Recognition of a Dictyobacter methyltransferase domain protein by a minibinder

A leucine on one of the target's helices, approached by several binder side chains at once, was the most distinctive residue of this site. The target was an RNA 2-O ribose methyltransferase substrate binding domain-containing protein from Dictyobacter, and the binder had 64 residues. All structures and effects on binding described here were computed, not measured.

Target: MEKQHHTQTEQHQRFSGFSDTIITHRTNPKIKQIRALLKSSERERTGLALVEGLRLVTEALRSPQRVRHLLVAPELLRSLHGQALLQEQRQKRLPCLYVSSEVFQSFSRKDNPQGIIVETHQRPDRRLHLKAEQPIVSGCGHK

Starting binder: SSELALYNSAVGIVAKLLKEKDKKERRRIYERELAKFIERFKNSPAFKKVLKELEESYREIEAQ

Computed backbone of the complex, before any changes:
């Protein structure tokens, strides 16, 4: 039958990281920028934040227009839940950076990180602030 | 391969669960999708392993 391009699109669903380069250096400029967001002054300066925790990442992905990057450590992303979140990223065509477990741990706030973090724009929407009590940055200092 | 289909189906079920915020509706989705999953894959060599992972994922989602 025909050699159609439909098959190529379907083959990308199986595994994260097929064609992706894993960042292994803590000195990578993008990684430095991400790690700086652990400081509140840098979050305020850039308007960016890190969201960590499968529940909080799930909520953050409901506002994909605010997502700057998904940060994924394939070595740590072992659960079906984590893989389902990565599948959603691919379906929504959200930017993703793949990192080694060592690099991921350099900007994670968790002792047992689950391998996925969202770098997101903070939302300045005053109308909805009352309803969004916890989910945007509550992983910061709470988890 | 059929093992790939097994894994991808389980990931897809979890993805559906994550999209639903209502606990009762999430349980209905889980029960319906689990029944189809078992019927389709119960004879797959990796079935028991992936089923356990799917059940653990559901419990984690419900504990949130």
């Amino acid at each position: 039958m025909e050699k159609q391009h439909h098959t190529q699109t379907e083959q990308h669903q199986r595994f994260s990281g097929f064609s992706d380069t894993i960042i292994t250096h803590r000195t990578n400029p993008k990684i430095k920028q991400i790690r700086a967001l652990l400081k509140s002054s840098e979050r305020e300066r850039t308007g960016l934040a890190l969201v960590e925790g499968l529940r909080l990442v799930t909520e953050a992905l409901r506002s994909p227009q605010r997502v700057r990057h998904l940060l994924v450590a394939p070595e740590l992303l072992r659960s079906l839940h984590g893989q389902a979140l990565l599948q959603e990223q691919r379906q929504k065509r959200l930017p993703c950076l793949y990192v080694s477990s060592e690099v991921f741990q350099s900007f994670s706030r968790k002792d047992n990180p689950q391998g996925i973090i969202v770098e997101t724009h903070q939302r300045p929407d005053r109308r909805l602030h009352l309803k969004a009590e916890q989910p945007i940055v509550s992983g910061c200092g709470h988890k | 391969s059929s093992e790939l289909a097994l894994y991808n189906s389980a990931v897809g079920i979890v993805a559906k669960l994550l999209k639903e915020k209502d606990k009762k509706e999430r349980r209905r989705i889980y029960e319906r999708e689990l029944a189809k999953f078992i019927e389709r894959f119960k004879n797959s060599p990796a079935f028991k392993k992936v089923l356990k992972e799917l059940e653990e994922s559901y419990r984690e989602i419900e504990a949130q």

That leucine, L80, met the binder's Y7, A10 and V14 from helix 1 and E53 from helix 3. Binder V11 lay against target Q83, A84 and Q87, and L18 against target H81 and L85. Each mutant was compared with its parent, the best design so far, and its substitutions were kept only if predicted binding improved.

1. Versus the parent, V11R+K19R was predicted to bind worse. V11 had rested on target Q83, A84 and Q87; arginine kept only Q83 of these and hydrogen-bonded to the target's R14 backbone. Binder R19 formed a salt bridge with target E88. The new polar contacts apparently did not repay the lost packing.

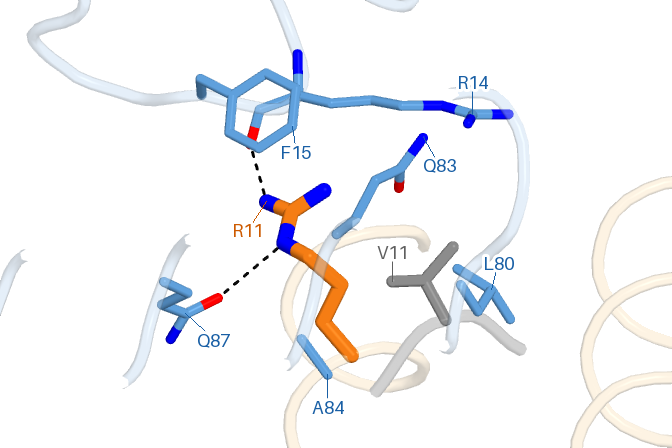
V11R beside target R14, Q83, A84 and Q87, with the old side chain gray, the new one orange and target residues blue. The close-ups each come from a single predicted structure, whose polar contacts are dashed; the text follows the consensus of the predictions, so the two can differ.

2. Once Y7M+L18Q+S57Y was introduced, the predicted interaction weakened. Methionine still met target L80, and Y57 in helix 3 reached target H81. Glutamine at 18 lost leucine's contact with H81 and its backbone hydrogen bond to target R62. A polar amide may suit the neighboring target A84 and L85 poorly, but the binder also shifted, obscuring the cause.

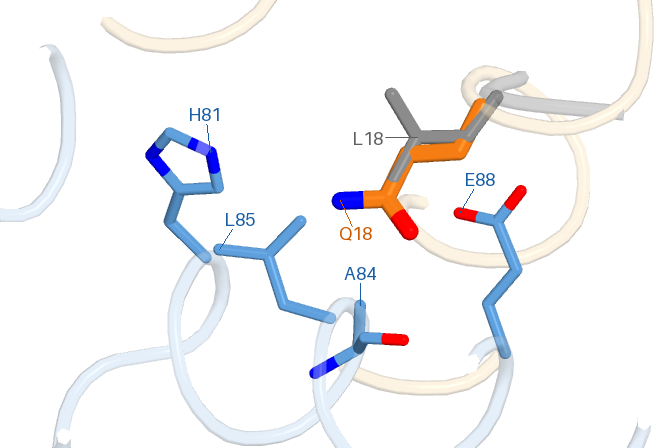
L18Q near target H81, A84 and L85, with the old binder laid onto the new pose.

3. With A15I+E53V+S57M in place, predicted binding was far weaker than for the parent. Binder A15 and S57 had only grazed the target, while E53 had leaned on its L80. All the replacements were hydrophobic, yet the mutant could not be placed reliably, so no contacts explained the loss.

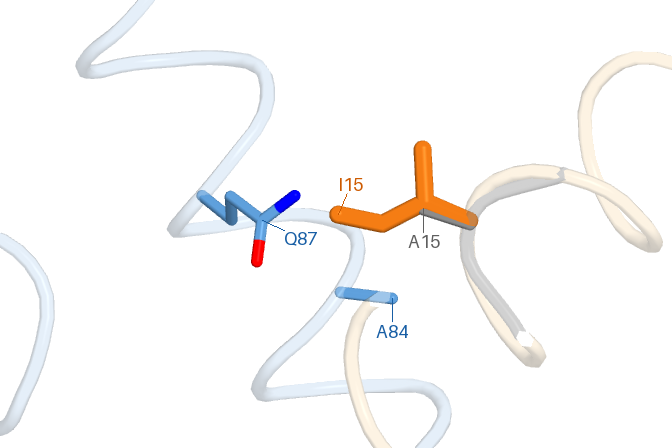
A15I near target A84 and Q87, with the mutant laid onto the parent's pose.

4. Computationally, the binder carrying V11Y+G12A bound much less favorably than the parent. Both substitutions added bulk to helix 1 where it passed target Q87. No dependable binding arrangement emerged; crowding by the tyrosine ring was one possible reason.

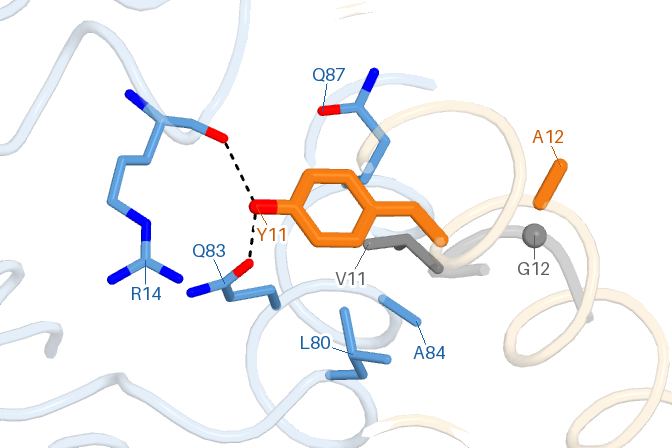
V11Y+G12A near target Q83, A84 and Q87.

5. Versus the parent, Y7R+Q64L was predicted to bind better, and it became the new parent. Arginine preserved tyrosine's contact with target L80 and added hydrogen bonds to target Q83 and the R78 backbone, using both its aliphatic stem and its polar tip. At the binder's C-terminus, leucine touched target T58 as well as R55. Binder E60 also gained a hydrogen bond to target H81. Either substitution could have driven the gain.

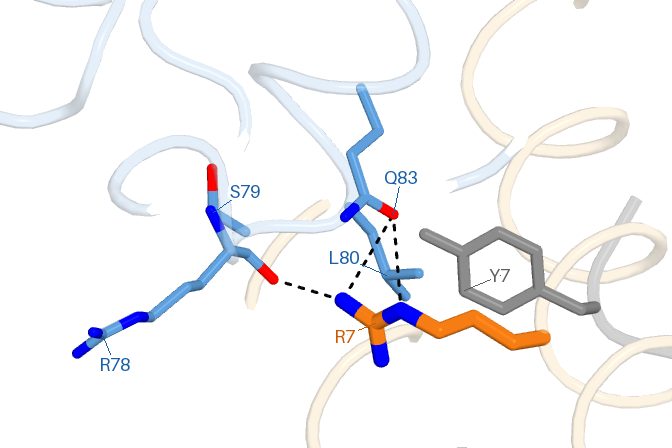
Y7R near target R78, L80 and Q83.

6. Once V14A+A15K+S57E was introduced, the predicted interaction weakened greatly, and the model gave no trustworthy placement. Alanine shortened a side chain that had covered target L80 and A84, while the other substitutions put charges close to the same helix. Both might have disturbed a largely nonpolar contact.

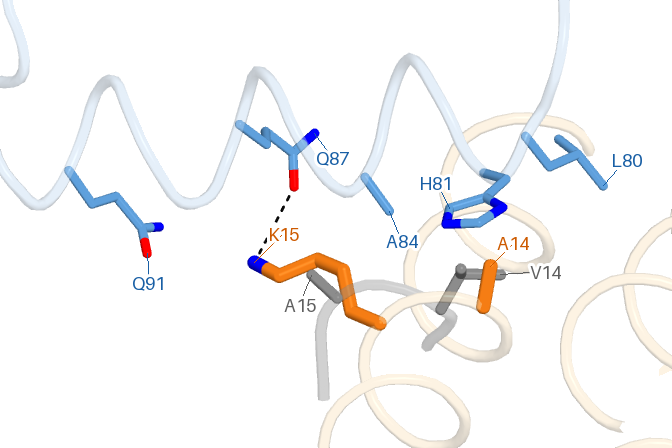
V14A+A15K near target L80, A84 and Q87.

7. With V14D+E53Q in place, predicted binding was far weaker than for the parent. Glutamine lay against target L80 as glutamate had, but aspartate hardly reached L80 and A84, both covered before by valine. The likelier culprit was V14D, since a carboxylate is costly to shield from water beside hydrocarbon.

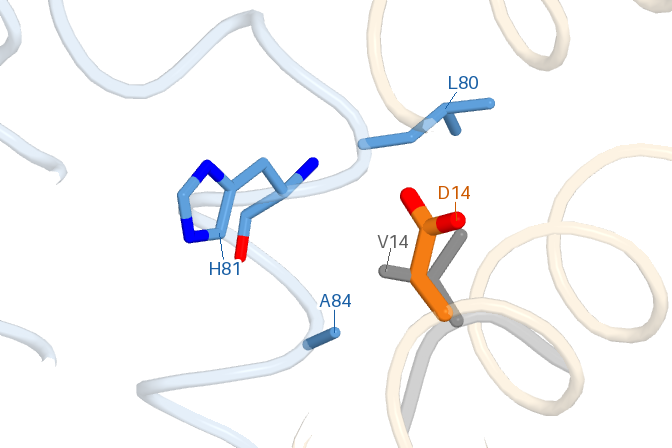
V14D near target L80, H81 and A84.

8. Computationally, the binder carrying R7S+L18F bound much less favorably than the parent. Serine gave up all of arginine's contacts with target R78, L80 and Q83. Phenylalanine kept leucine's partners and added target T58, but binder L64 lost its own hold on T58. The larger ring may have displaced the binder.

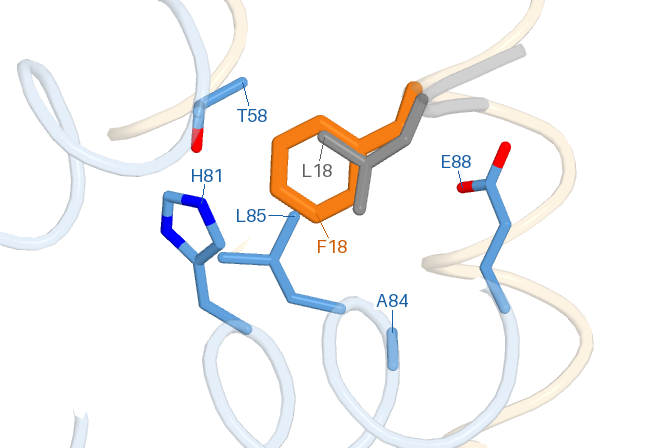
L18F near target T58, H81, A84 and L85.

9. Versus the parent, E3P+K21R was predicted to bind about equally well, and the parent was retained. Position 3 had no lasting target contact with either residue. In the loop after helix 1, arginine reached target R62, which lysine had not steadily touched in this parent. Packing and like-charge repulsion may have cancelled.

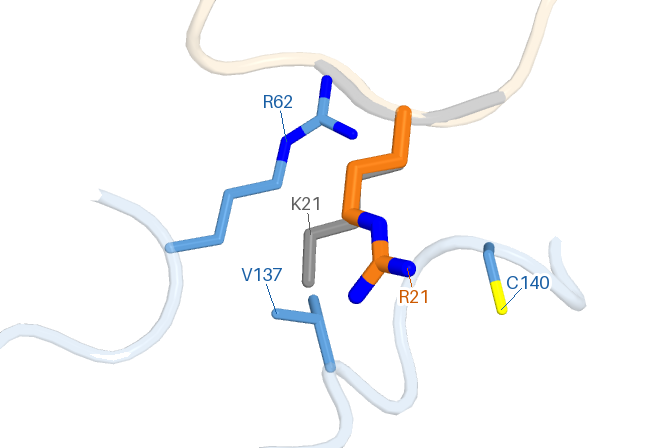
K21R near target R62, with the old binder laid onto the new pose.

10. Once A10V+L18I+K19F was introduced, the predicted interaction weakened sharply. V10 and I18 kept their predecessors' partners, and F19 extended lysine's contact with target E88 to T58, R62 and L85. Binder R7, however, let go of target R78, L80 and Q83. The contacts did not clearly account for so large a loss, though both β-branched replacements form helices less readily.

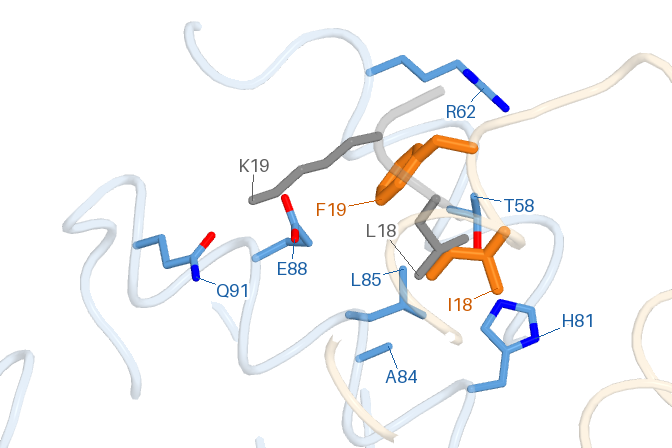
L18I+K19F near target T58, R62, L85 and E88.

11. With E3D+R7Y+S57D in place, predicted binding was weaker than for the parent. Position 3 stayed clear of the target. Tyrosine touched target R14, L80 and Q83 without arginine's hydrogen bonds. D57 bonded to the target's H81 backbone, but binder E60 lost its bond to H81 and L64 left target T58, probably a poor exchange overall.

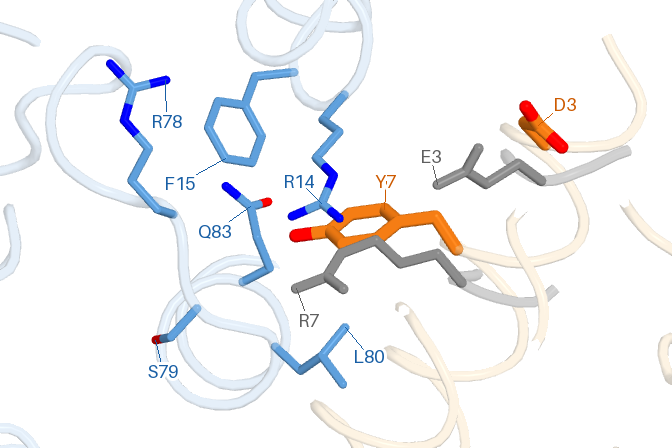
R7Y+E3D near target R14, R78, L80 and Q83.

12. Computationally, the binder carrying S57N+E60D bound less favorably than the parent. Asparagine gained a hydrogen bond to the target's H81 backbone, which serine had only brushed. Aspartate, one methylene shorter than glutamate, lost the bond to H81, suggesting that reach mattered at position 60.

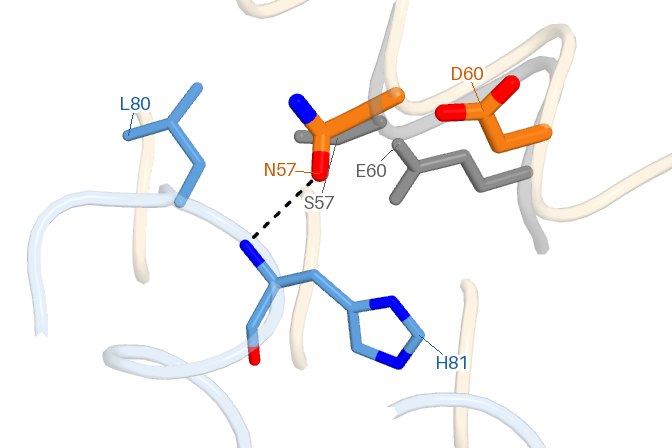
S57N+E60D near target L80 and H81.

13. Versus the parent, V11N+E53I+E60Q was predicted to bind far worse. The replaced residues had met target Q83 and A84, L80, and H81, respectively, so both binding helices were altered at once. With no credible model of the complex, the loss could not be assigned.

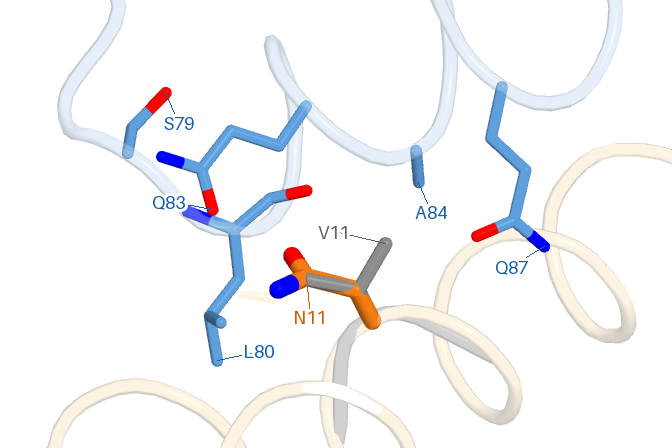
V11N near target Q83, A84 and Q87, with the mutant laid onto the parent's pose.

14. Once R7M+K19F+L64V was introduced, the predicted interaction weakened greatly. Methionine could not make arginine's hydrogen bonds and only skimmed target L80. The shorter V64 kept target R55 but lost T58, while F19 met target E88 as lysine had. The binder seemed to have loosened at both ends.

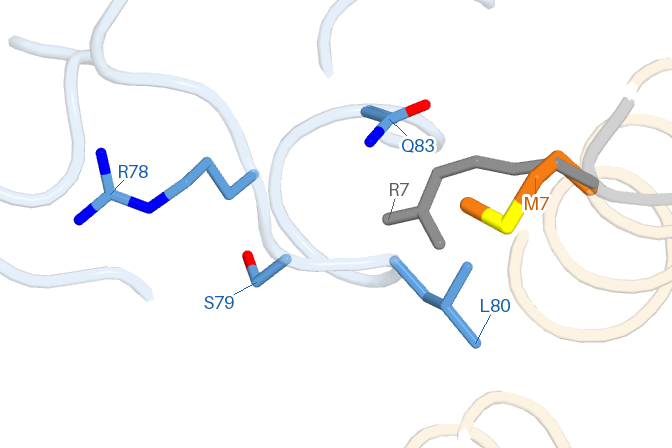
R7M near target R78, L80 and Q83.

15. With V14I+A15M+K21R in place, predicted binding was stronger than for the parent, which this mutant replaced. Where alanine had scarcely reached, methionine lay across target A84, Q87 and E88, as suits a long, flexible side chain. I14 kept target A84 but left L80, and R21 met target R62. Binder S57 and I61 settled against target H81, S57 bonding to its backbone. Binder R7 lost its hydrogen bonds, so these were evidently dispensable here. A15M was a plausible contributor, though it was not tested alone.

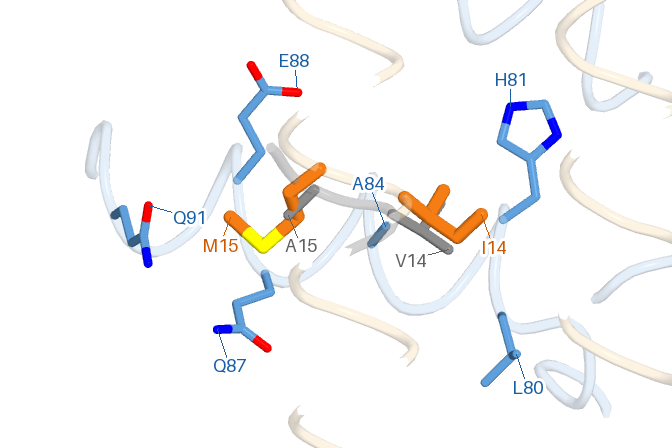
A15M+V14I near target L80, A84, Q87 and E88.

16. Computationally, the binder carrying V11Q+M15T bound much less favorably than the parent. Glutamine kept valine's partners and added hydrogen bonds to target Q87 and the Q83 backbone. Threonine gave up most of methionine's coverage of target A84, Q87 and E88. As in mutant 1, polar bonds apparently failed to replace nonpolar packing.

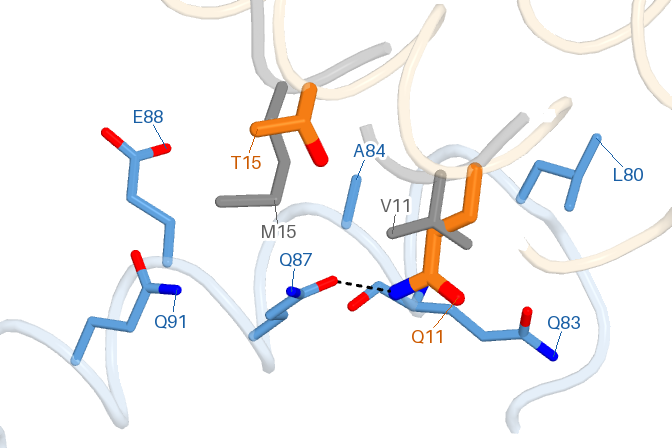
V11Q+M15T near target Q83, A84, Q87 and E88.

17. Versus the parent, A10L+L18F+V50F was predicted to bind far worse. Binder A10 and V50 had bordered target L80, and L18 had lain on target H81 and L85. Enlarging all of them may have overfilled the interface, but the mutant's position was too uncertain to tell.

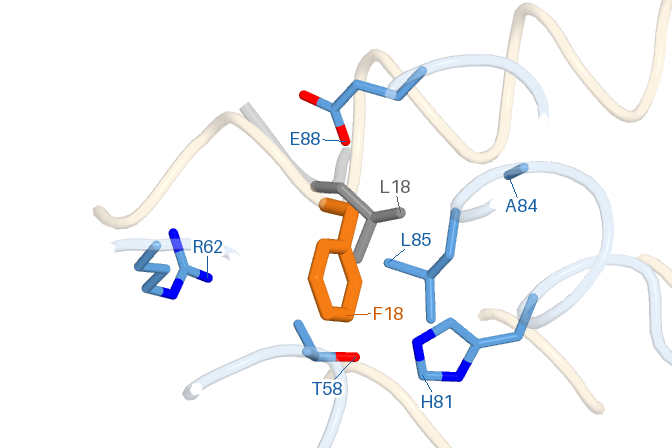
L18F near target H81, A84 and L85, with the mutant laid onto the parent's pose.

18. Once E60D+L64F was introduced, the predicted interaction weakened. Aspartate again failed to bond to target H81. Phenylalanine, despite its size, only grazed target R55, whereas leucine had covered R55 and T58, so shape seemed to count for more than bulk.

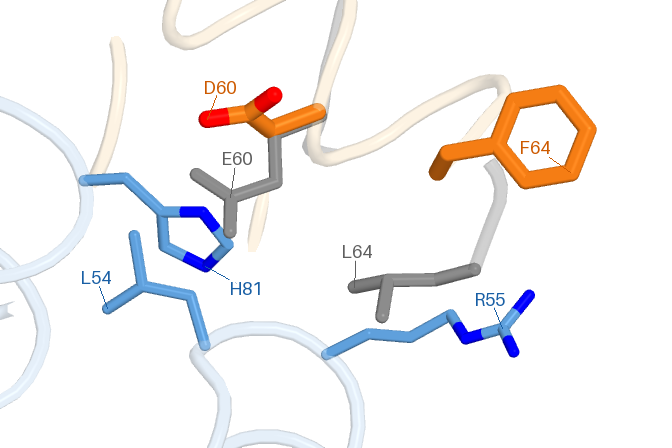
L64F+E60D near target L54, R55 and H81, with the old binder laid onto the new pose.

19. With R7Y+E60D in place, predicted binding was weaker than for the parent. Tyrosine restored packing on target L80, which arginine now hardly touched, but aspartate lost the hydrogen bond to target H81. Every mutant containing E60D had lost both this bond and predicted strength, implicating the shorter acid without isolating it.

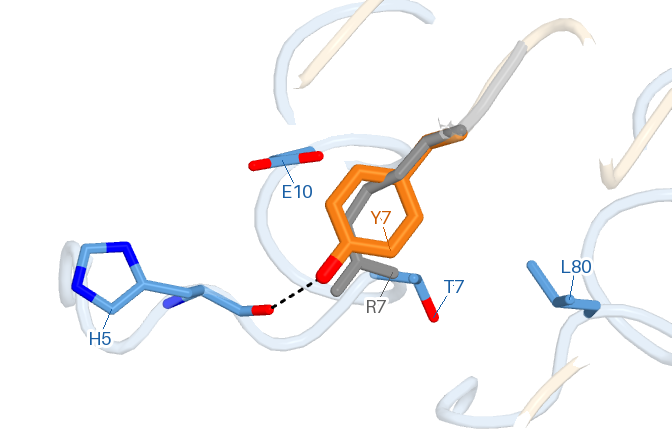
R7Y near target L80, with the old binder laid onto the new pose.

The best design was mutant 15, which carried Y7R+V14I+A15M+K21R+Q64L relative to the start. It was predicted to bind far better than the starting binder, with a confidently modelled interface.

Final binder: SSELALRNSAVGIIMKLLKERDKKERRRIYERELAKFIERFKNSPAFKKVLKELEESYREIEAL

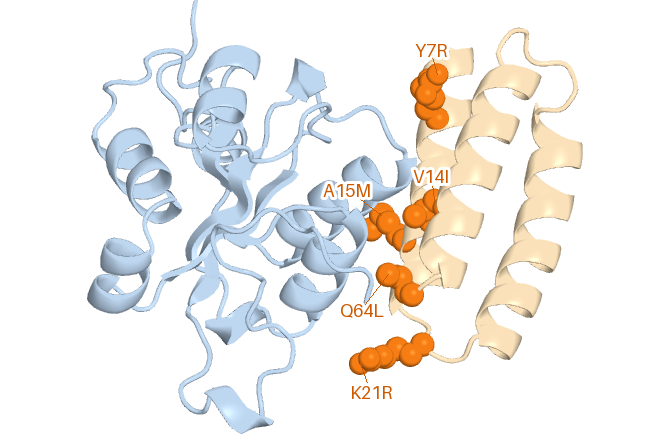
The whole final complex, with the target pale blue, the binder pale orange and side chains that differ from the start as orange spheres.

The predictions favored a close, mostly aliphatic fit along the target helix running from L80 to E88. On binder helix 1, that meant a small A10 against target L80, V11 against Q83 and A84, valine or isoleucine at 14 against A84, a long M15 across A84, Q87 and E88, and L18 against H81 and L85. On helix 3, E53 lay on target L80, while S57, the full-length acid E60 and I61 surrounded target H81. A terminal leucine covered target R55 and T58. Arginine was retained at binder positions 7 and 21, although neither was shown to be essential.

The predictions disfavored mutants with polar or charged residues at binder positions 11, 14 and 18, aromatic rings at 11, 18 and 64, larger residues at 10, or aspartate at 60. Because substitutions always came in groups, these preferences remained inferences. Across them, the predictions favored preserving the nonpolar fit over trading it for extra hydrogen bonds or salt bridges.